Designing a nanobody against a bacterial methyltransferase DNA-binding domain

The surface our nanobody covers takes in the end of a helix, the loop that follows it and a few neighbouring residues. It mixes long charged side chains with valines and glycines, which leave backbone within reach. The target is a bacterial methylated-DNA-[protein]-cysteine S-methyltransferase DNA binding domain-containing protein.

Target sequence: MLTLVRRIPRGRVATYGDVAELAGRPRAWRAVGTIMSNCRSPTVPCHRVVGAGGRLGGYSEPWRKRQLLREEGIVVGRRAIRQFSQVRWTPR

Starting nanobody: EVQLVESGGGLVQAGGSLGLSCSASGLTLSTNVDGWYRQAPGKQREFVARIGTKGVTIYADTVKGRFTISRDNAKNTVYLQMNSLKPEDTAVYYCSSVDANDNEYWGQGTLVTVSS

Predicted structure:
Amino acid sequence: MLTLVRRIPRGRVATYGDVAELAGRPRAWRAVGTIMSNCRSPTVPCHRVVGAGGRLGGYSEPWRKRQLLREEGIVVGRRAIRQFSQVRWTPR
Amino acid sequence: EVQLVESGGGLVQAGGSLGLSCSASGLTLSTNVDGWYRQAPGKQREFVARIGTKGVTIYADTVKGRFTISRDNAKNTVYLQMNSLKPEDTAVYYCSSVDANDNEYWGQGTLVTVSS
């Protein structure tokens, strides 16, 4: 799981479903979401994994995740990444 | 008072190059996500390029490889170098800057016309 997340380039994002599909388990997107919410490694770019349509969360999104995305040129609106289709990573 | 002032627009022939500048006052560009957008007549404004607070750059697919965004923190200025221009690049180009509180600031725009 985390080795797949390392493949996401700076300035790009993937959804939980994208990561699940890349892992060969396209229906496991909820499990990916749980793993990402518990991600504490400073070397894995878990901030680059987001919800459907580029959504970052419910009542509070971690300000750290927003800050890391801004460092990479990604603008986060109220609920979701702006121009999500332009920054969505689609691996070969 | 925050001001973003674009300059460098004009008329250029297809295949040519043009450099745009956006000077900021009342805010510090290096701590913001800065970008360029464009709006052609009768179309919605579209994303062109952005530069993050750590200098990572993102481009729209339609301009990738032809346009380069950069920022000079000492001059508080963001640039857009446009090469291999096409008539489809004709638009008003807007500079934008988004601070850590998601306040969005825009310039008034500079017209770029690419003739065939």

All structures and binding outcomes here come from computation, not experiment. Residues are numbered sequentially along each chain, not by an antibody scheme. Each step alters the parent sequence, meaning the best nanobody so far.

1. We begin with Thr31→Arg in CDR1 and Val98→Ser in CDR3. Both original residues hydrogen-bond through their backbones to target Arg70, and Val98 also rests against target Val75. What this variant is predicted to do to binding is essentially nothing, so the parent stays. These contacts all persist, plausibly because a backbone bond asks little of the side chain.

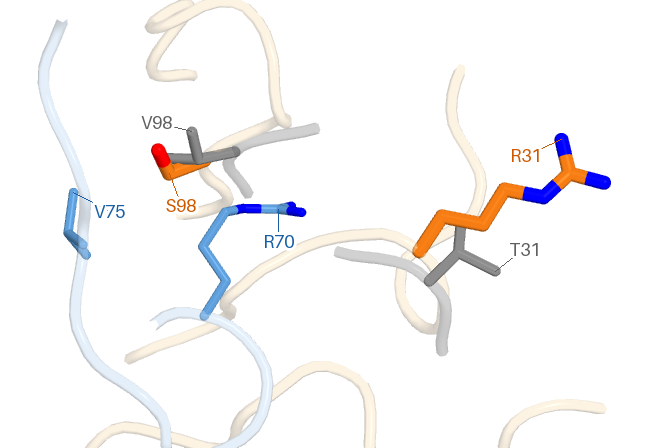
Thr31→Arg and Val98→Ser beside target Arg70 and Val75, with old side chains in gray, new ones in orange and target residues in blue. The close-ups each come from a single predicted structure, whose polar contacts are dashed; some don't hold up in repeat predictions, and the text doesn't count them.

2. Val56→Tyr changes a CDR2 residue lying against target Arg10 and Glu72. In our computational screen, it leaves binding about the same and is not kept. Tyrosine meets the same partners, while binder Lys54 loses a backbone bond to target Glu71 and binder Ile58 loses some packing. These losses may offset any benefit from the ring.

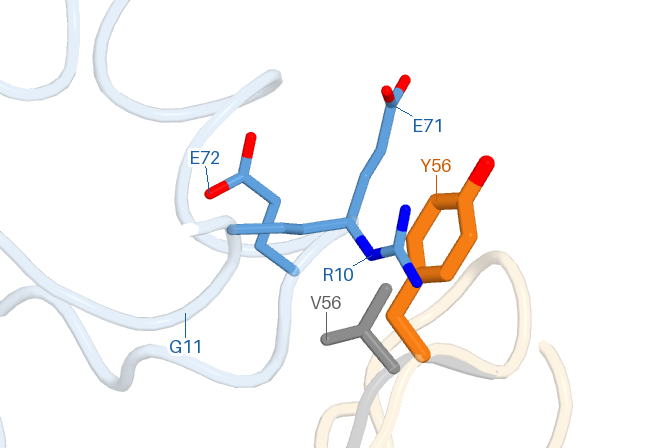
Val56→Tyr with target Arg10, Gly11, Glu71 and Glu72.

3. Gly52→Met adds a side chain where CDR2 just grazes target Arg70 through Gly73. The predicted verdict is greatly reduced binding, and we discard it. No reliable bound arrangement emerges. The backbones probably pass too close here to admit methionine.

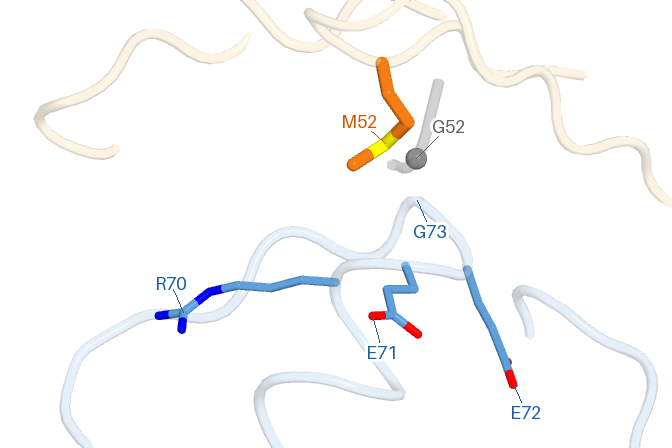
Gly52→Met with target Arg70, Glu71, Glu72 and Gly73.

4. Val33→Tyr enlarges a CDR1 residue nestled against target Arg70, Gly73 and Val75. The predicted effect is a steep drop in binding, so valine stays. Again the nanobody cannot be placed with confidence, which suggests that the ring exceeds the available space.

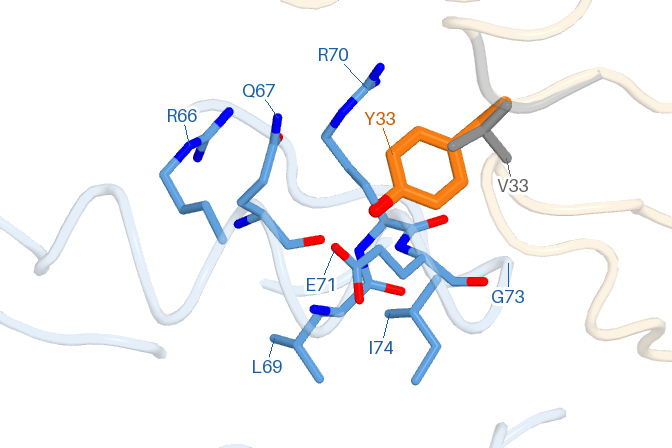
Val33→Tyr, laid onto the parent's pose, with target Arg66, Arg70, Gly73 and Ile74.

5. Val98→Tyr revisits the residue that touches target Val75 and makes a backbone bond to Arg70. Our screen predicts little difference in binding, and the parent stands. Tyrosine keeps those contacts and reaches target Arg82. Since serine is also tolerated, this position seems permissive.

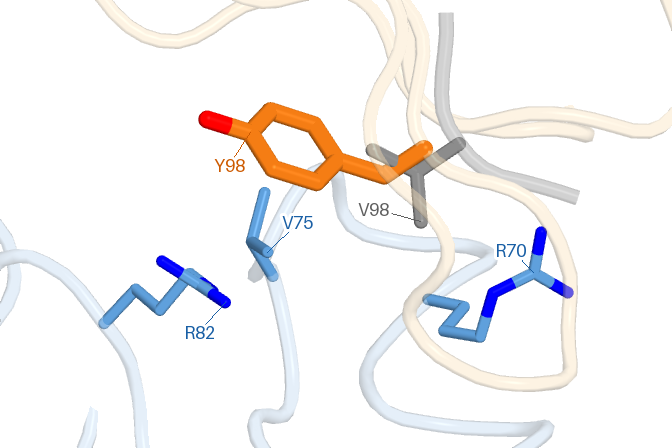
Val98→Tyr with target Arg70, Val75 and Arg82.

6. Arg50→Thr shortens a CDR2 residue that touches target Val75 and hydrogen-bonds to Gln83 and the Gly73 backbone. The computed verdict is improved binding, and this becomes the parent sequence. Threonine keeps only the Gly73 bond. Elsewhere, binder Val33 gains target Ile74 and binder Asp102 gains target Gly77 and Arg78, although binder Lys54 and Val98 lose backbone bonds. Removing a long cation may help the nanobody settle against this arginine-rich surface.

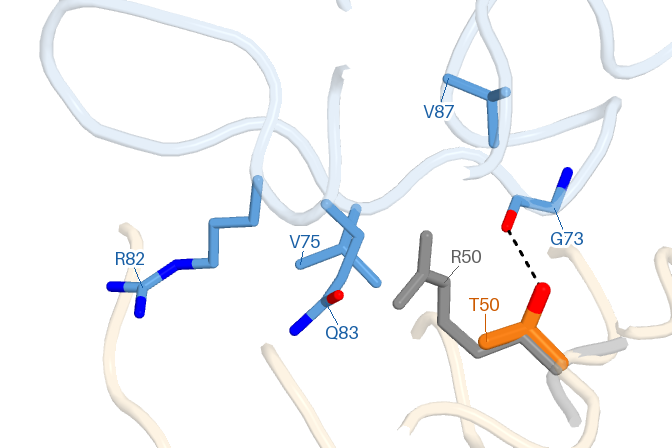
Arg50→Thr with target Gly73, Val75, Arg82 and Gln83.

7. Val33→Ile adds one carbon to a side chain now touching target Arg70, Gly73, Ile74 and Val75. What this does to predicted binding is reduce it sharply, and we reject it. The model finds no dependable placement, hinting that valine already fills the space.

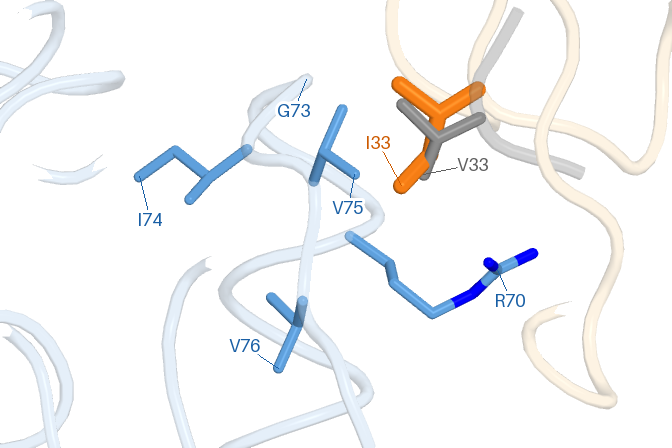
Val33→Ile with target Arg70, Gly73, Ile74 and Val75.

8. Thr31→Ile comes with Thr50→Ser. Thr31 bonds through its backbone to target Arg70, and Thr50 bonds to the target Gly73 backbone. In our screen, the pair is predicted to weaken binding greatly, so both threonines remain. Those bonds survive, but binder Val33 loses target Ile74, and binder Asp102 loses its links to target Arg78 and Arg82. The methyl of Thr50 may help seat the interface, though we cannot separate the two changes.

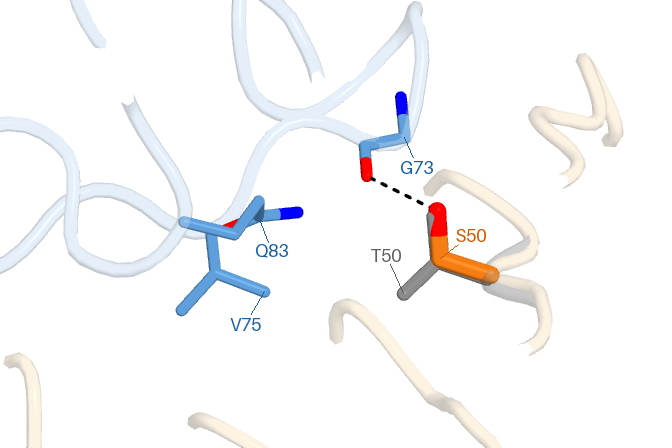
Thr50→Ser with target Gly73, Val75 and Gln83.

9. Val56→Tyr returns, now alongside Thr50, with valine still against target Arg10 and Glu72. The predicted verdict is stronger binding, and Tyr56 joins the parent sequence. Its partners are unchanged, so contacts alone do not explain the gain. A ring can cover more of these long side chains, and this time no contacts are lost elsewhere. Comparison with step 2 shows that a change's value can depend on its background.

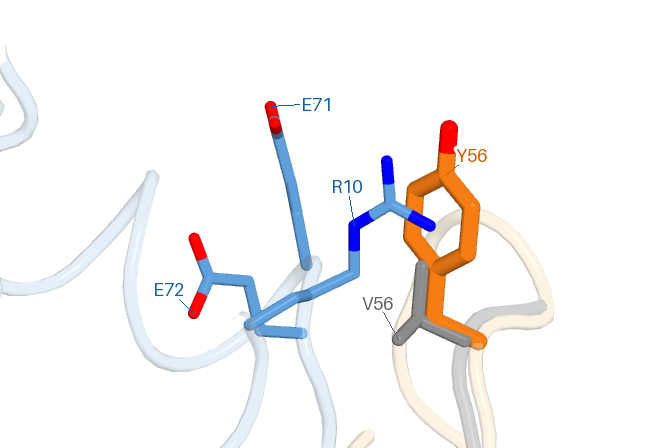
Val56→Tyr with target Arg10, Glu71 and Glu72.

10. Next come Ile58→Pro in CDR2 and Glu104→Lys in CDR3. Ile58 lies against target Gly11, Gly73 and Ile74, while Glu104 forms a salt bridge with target Arg82. Together they reduce predicted binding, and neither is kept. Proline trades Ile74 for Glu72, and lysine merely brushes target Gln83. Either the altered packing or the lost charge pairing could be responsible.

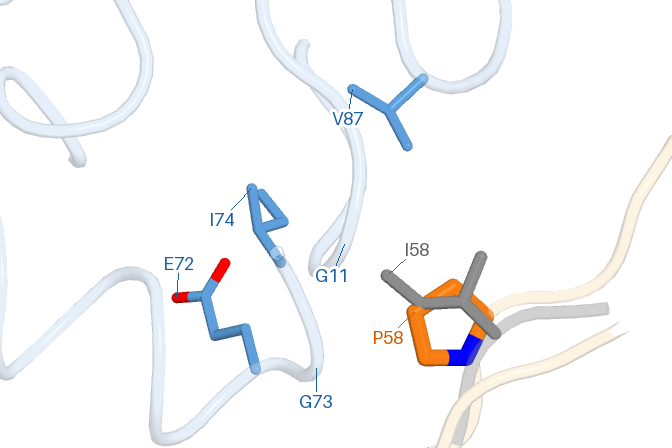
Ile58→Pro with target Gly11, Glu72, Gly73 and Ile74.

11. Ile58→Thr puts a smaller, polar residue at that same patch of target Gly11, Gly73 and Ile74. Our screen predicts weaker binding, so isoleucine stays. Threonine hydrogen-bonds to the target Glu72 backbone, and binder Tyr59 gains a backbone bond to target Arg12. These bonds apparently fail to repay the lost nonpolar packing.

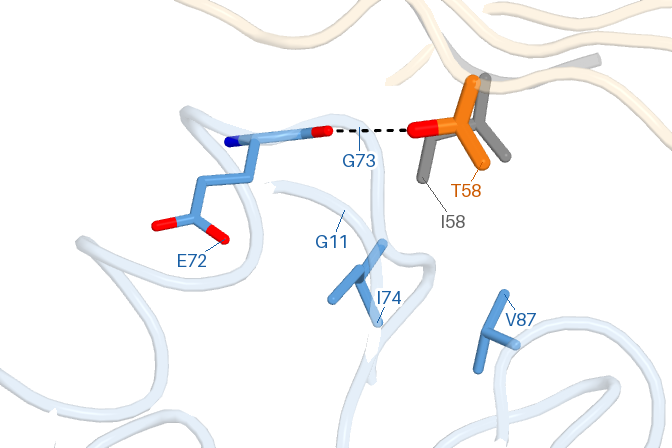
Ile58→Thr with target Gly11, Glu72, Gly73 and Ile74.

12. Val33→Ile is now paired with Ala100→Asp in CDR3. Val33 sits against target Arg70, Gly73 and Val75, while Ala100 scarcely reaches Arg70. The computed verdict is reduced binding, and the parent is retained. Here Ile33 keeps valine's partners and Asp100 forms salt bridges with target Arg66 and Arg70, but binder Val98 loses target Val75. Step 7 makes isoleucine the likelier culprit, although aspartate is never tested alone.

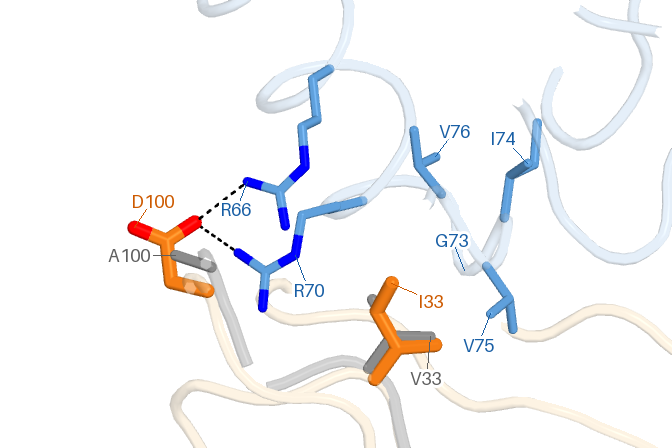
Val33→Ile and Ala100→Asp with target Arg66, Arg70, Gly73 and Val75.

13. Lys54→His and Ile58→Val both fall in CDR2. Lys54 touches target Glu71, and Ile58 touches target Gly11, Gly73 and Ile74. What the pair does to modelled binding is lower it, so we drop both. Histidine still meets Glu71, but valine falls short of Ile74. That shortfall may matter, as may losing a positive charge beside the glutamate.

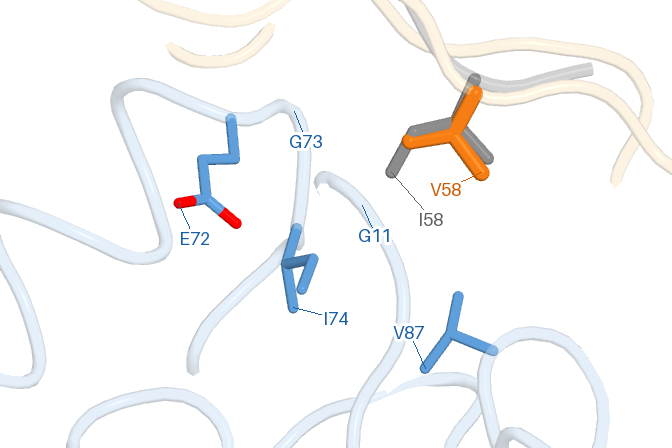
Ile58→Val with target Gly11, Gly73 and Ile74.

14. Val33→Phe accompanies Tyr56→Glu. Val33 contacts target Arg70, Gly73 and Val75, and Tyr56 covers target Arg10 and Glu72. In our screen, predicted binding falls severely, and the variant is set aside. No trustworthy complex is obtained. Crowding at position 33 would fit the earlier steps, but an acid beside target Glu72 could also contribute.

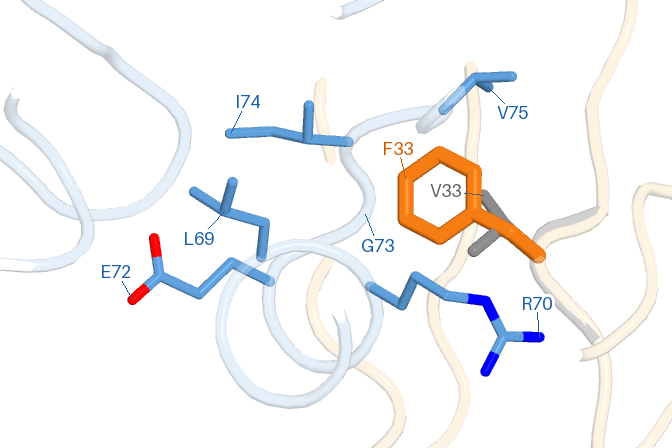
Val33→Phe, laid onto the parent's pose, with target Arg70, Gly73, Ile74 and Val75.

15. Ile58→Tyr brings a ring to the residue resting on target Gly11, Gly73 and Ile74. The predicted verdict is much weaker binding, and Ile58 remains. Tyrosine instead touches target Arg12 and Val87, hydrogen-bonding to Arg12 and the Gln86 backbone. It seems too large for the original patch, and its new contacts do not compensate.

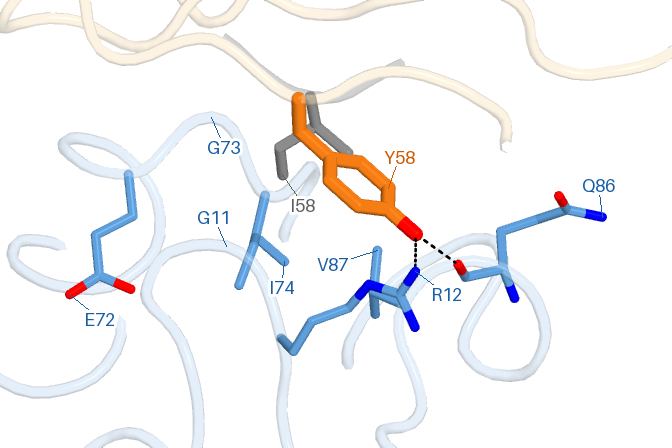
Ile58→Tyr with target Gly11, Arg12, Ile74, Gln86 and Val87.

16. Asn101→Tyr and Asp102→Tyr alter CDR3. Asn101 only skims target Arg78. Asp102 forms a salt bridge with target Arg66, touches Gly77 and bonds through its backbone to Arg82. Predicted binding improves, and both changes are kept. Tyr101 remains peripheral, whereas Tyr102 hydrogen-bonds to target Arg66 and lies along Val76, Gly77 and Arg78. This broader packing is a plausible reason for the gain, but neither tyrosine is tested alone.

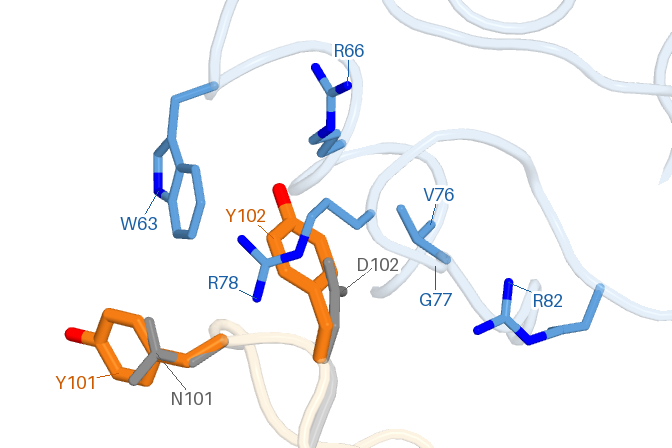
Asn101→Tyr and Asp102→Tyr with target Arg66, Val76, Gly77 and Arg78.

The best design overall carries Arg50→Thr, Val56→Tyr, Asn101→Tyr and Asp102→Tyr. It is predicted to bind far better than the starting nanobody, with a confidently modelled interface.

Final nanobody: EVQLVESGGGLVQAGGSLGLSCSASGLTLSTNVDGWYRQAPGKQREFVATIGTKGYTIYADTVKGRFTISRDNAKNTVYLQMNSLKPEDTAVYYCSSVDAYYNEYWGQGTLVTVSS

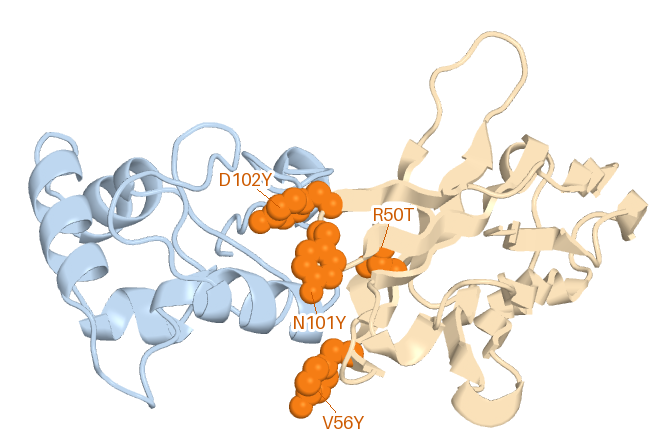
The whole final complex, with the target in pale blue, the binder in pale orange and the side chains that differ from the start as orange spheres.

What does this target want from a binder? The predictions favor a close fit along target Arg70 through Val75. On the binder, that means valine at 33, glycine at 52, a compact threonine at 50 bonding to the target Gly73 backbone, and isoleucine at 58 reaching target Ile74. Binder Thr31 and Thr53 add backbone bonds to target Arg70, and framework Tyr37 and Phe47 meet target Gln83.

Around this core, the predictions favor tyrosine at binder position 56, over target Arg10 and Glu72, once Thr50 is present. They also favor the tyrosine pair at 101 and 102, with the latter covering target Val76 through Arg78. Binder Glu104 retains its salt bridge to target Arg82, though its separate worth is untested, and position 98 appears tolerant.

The predictions argue against adding bulk at binder positions 33 and 52, and against shrinking or enlarging Ile58. Avoid trading a snug nonpolar fit for extra hydrogen bonds or salt bridges, since in these models such bonds do not make up for poorer packing.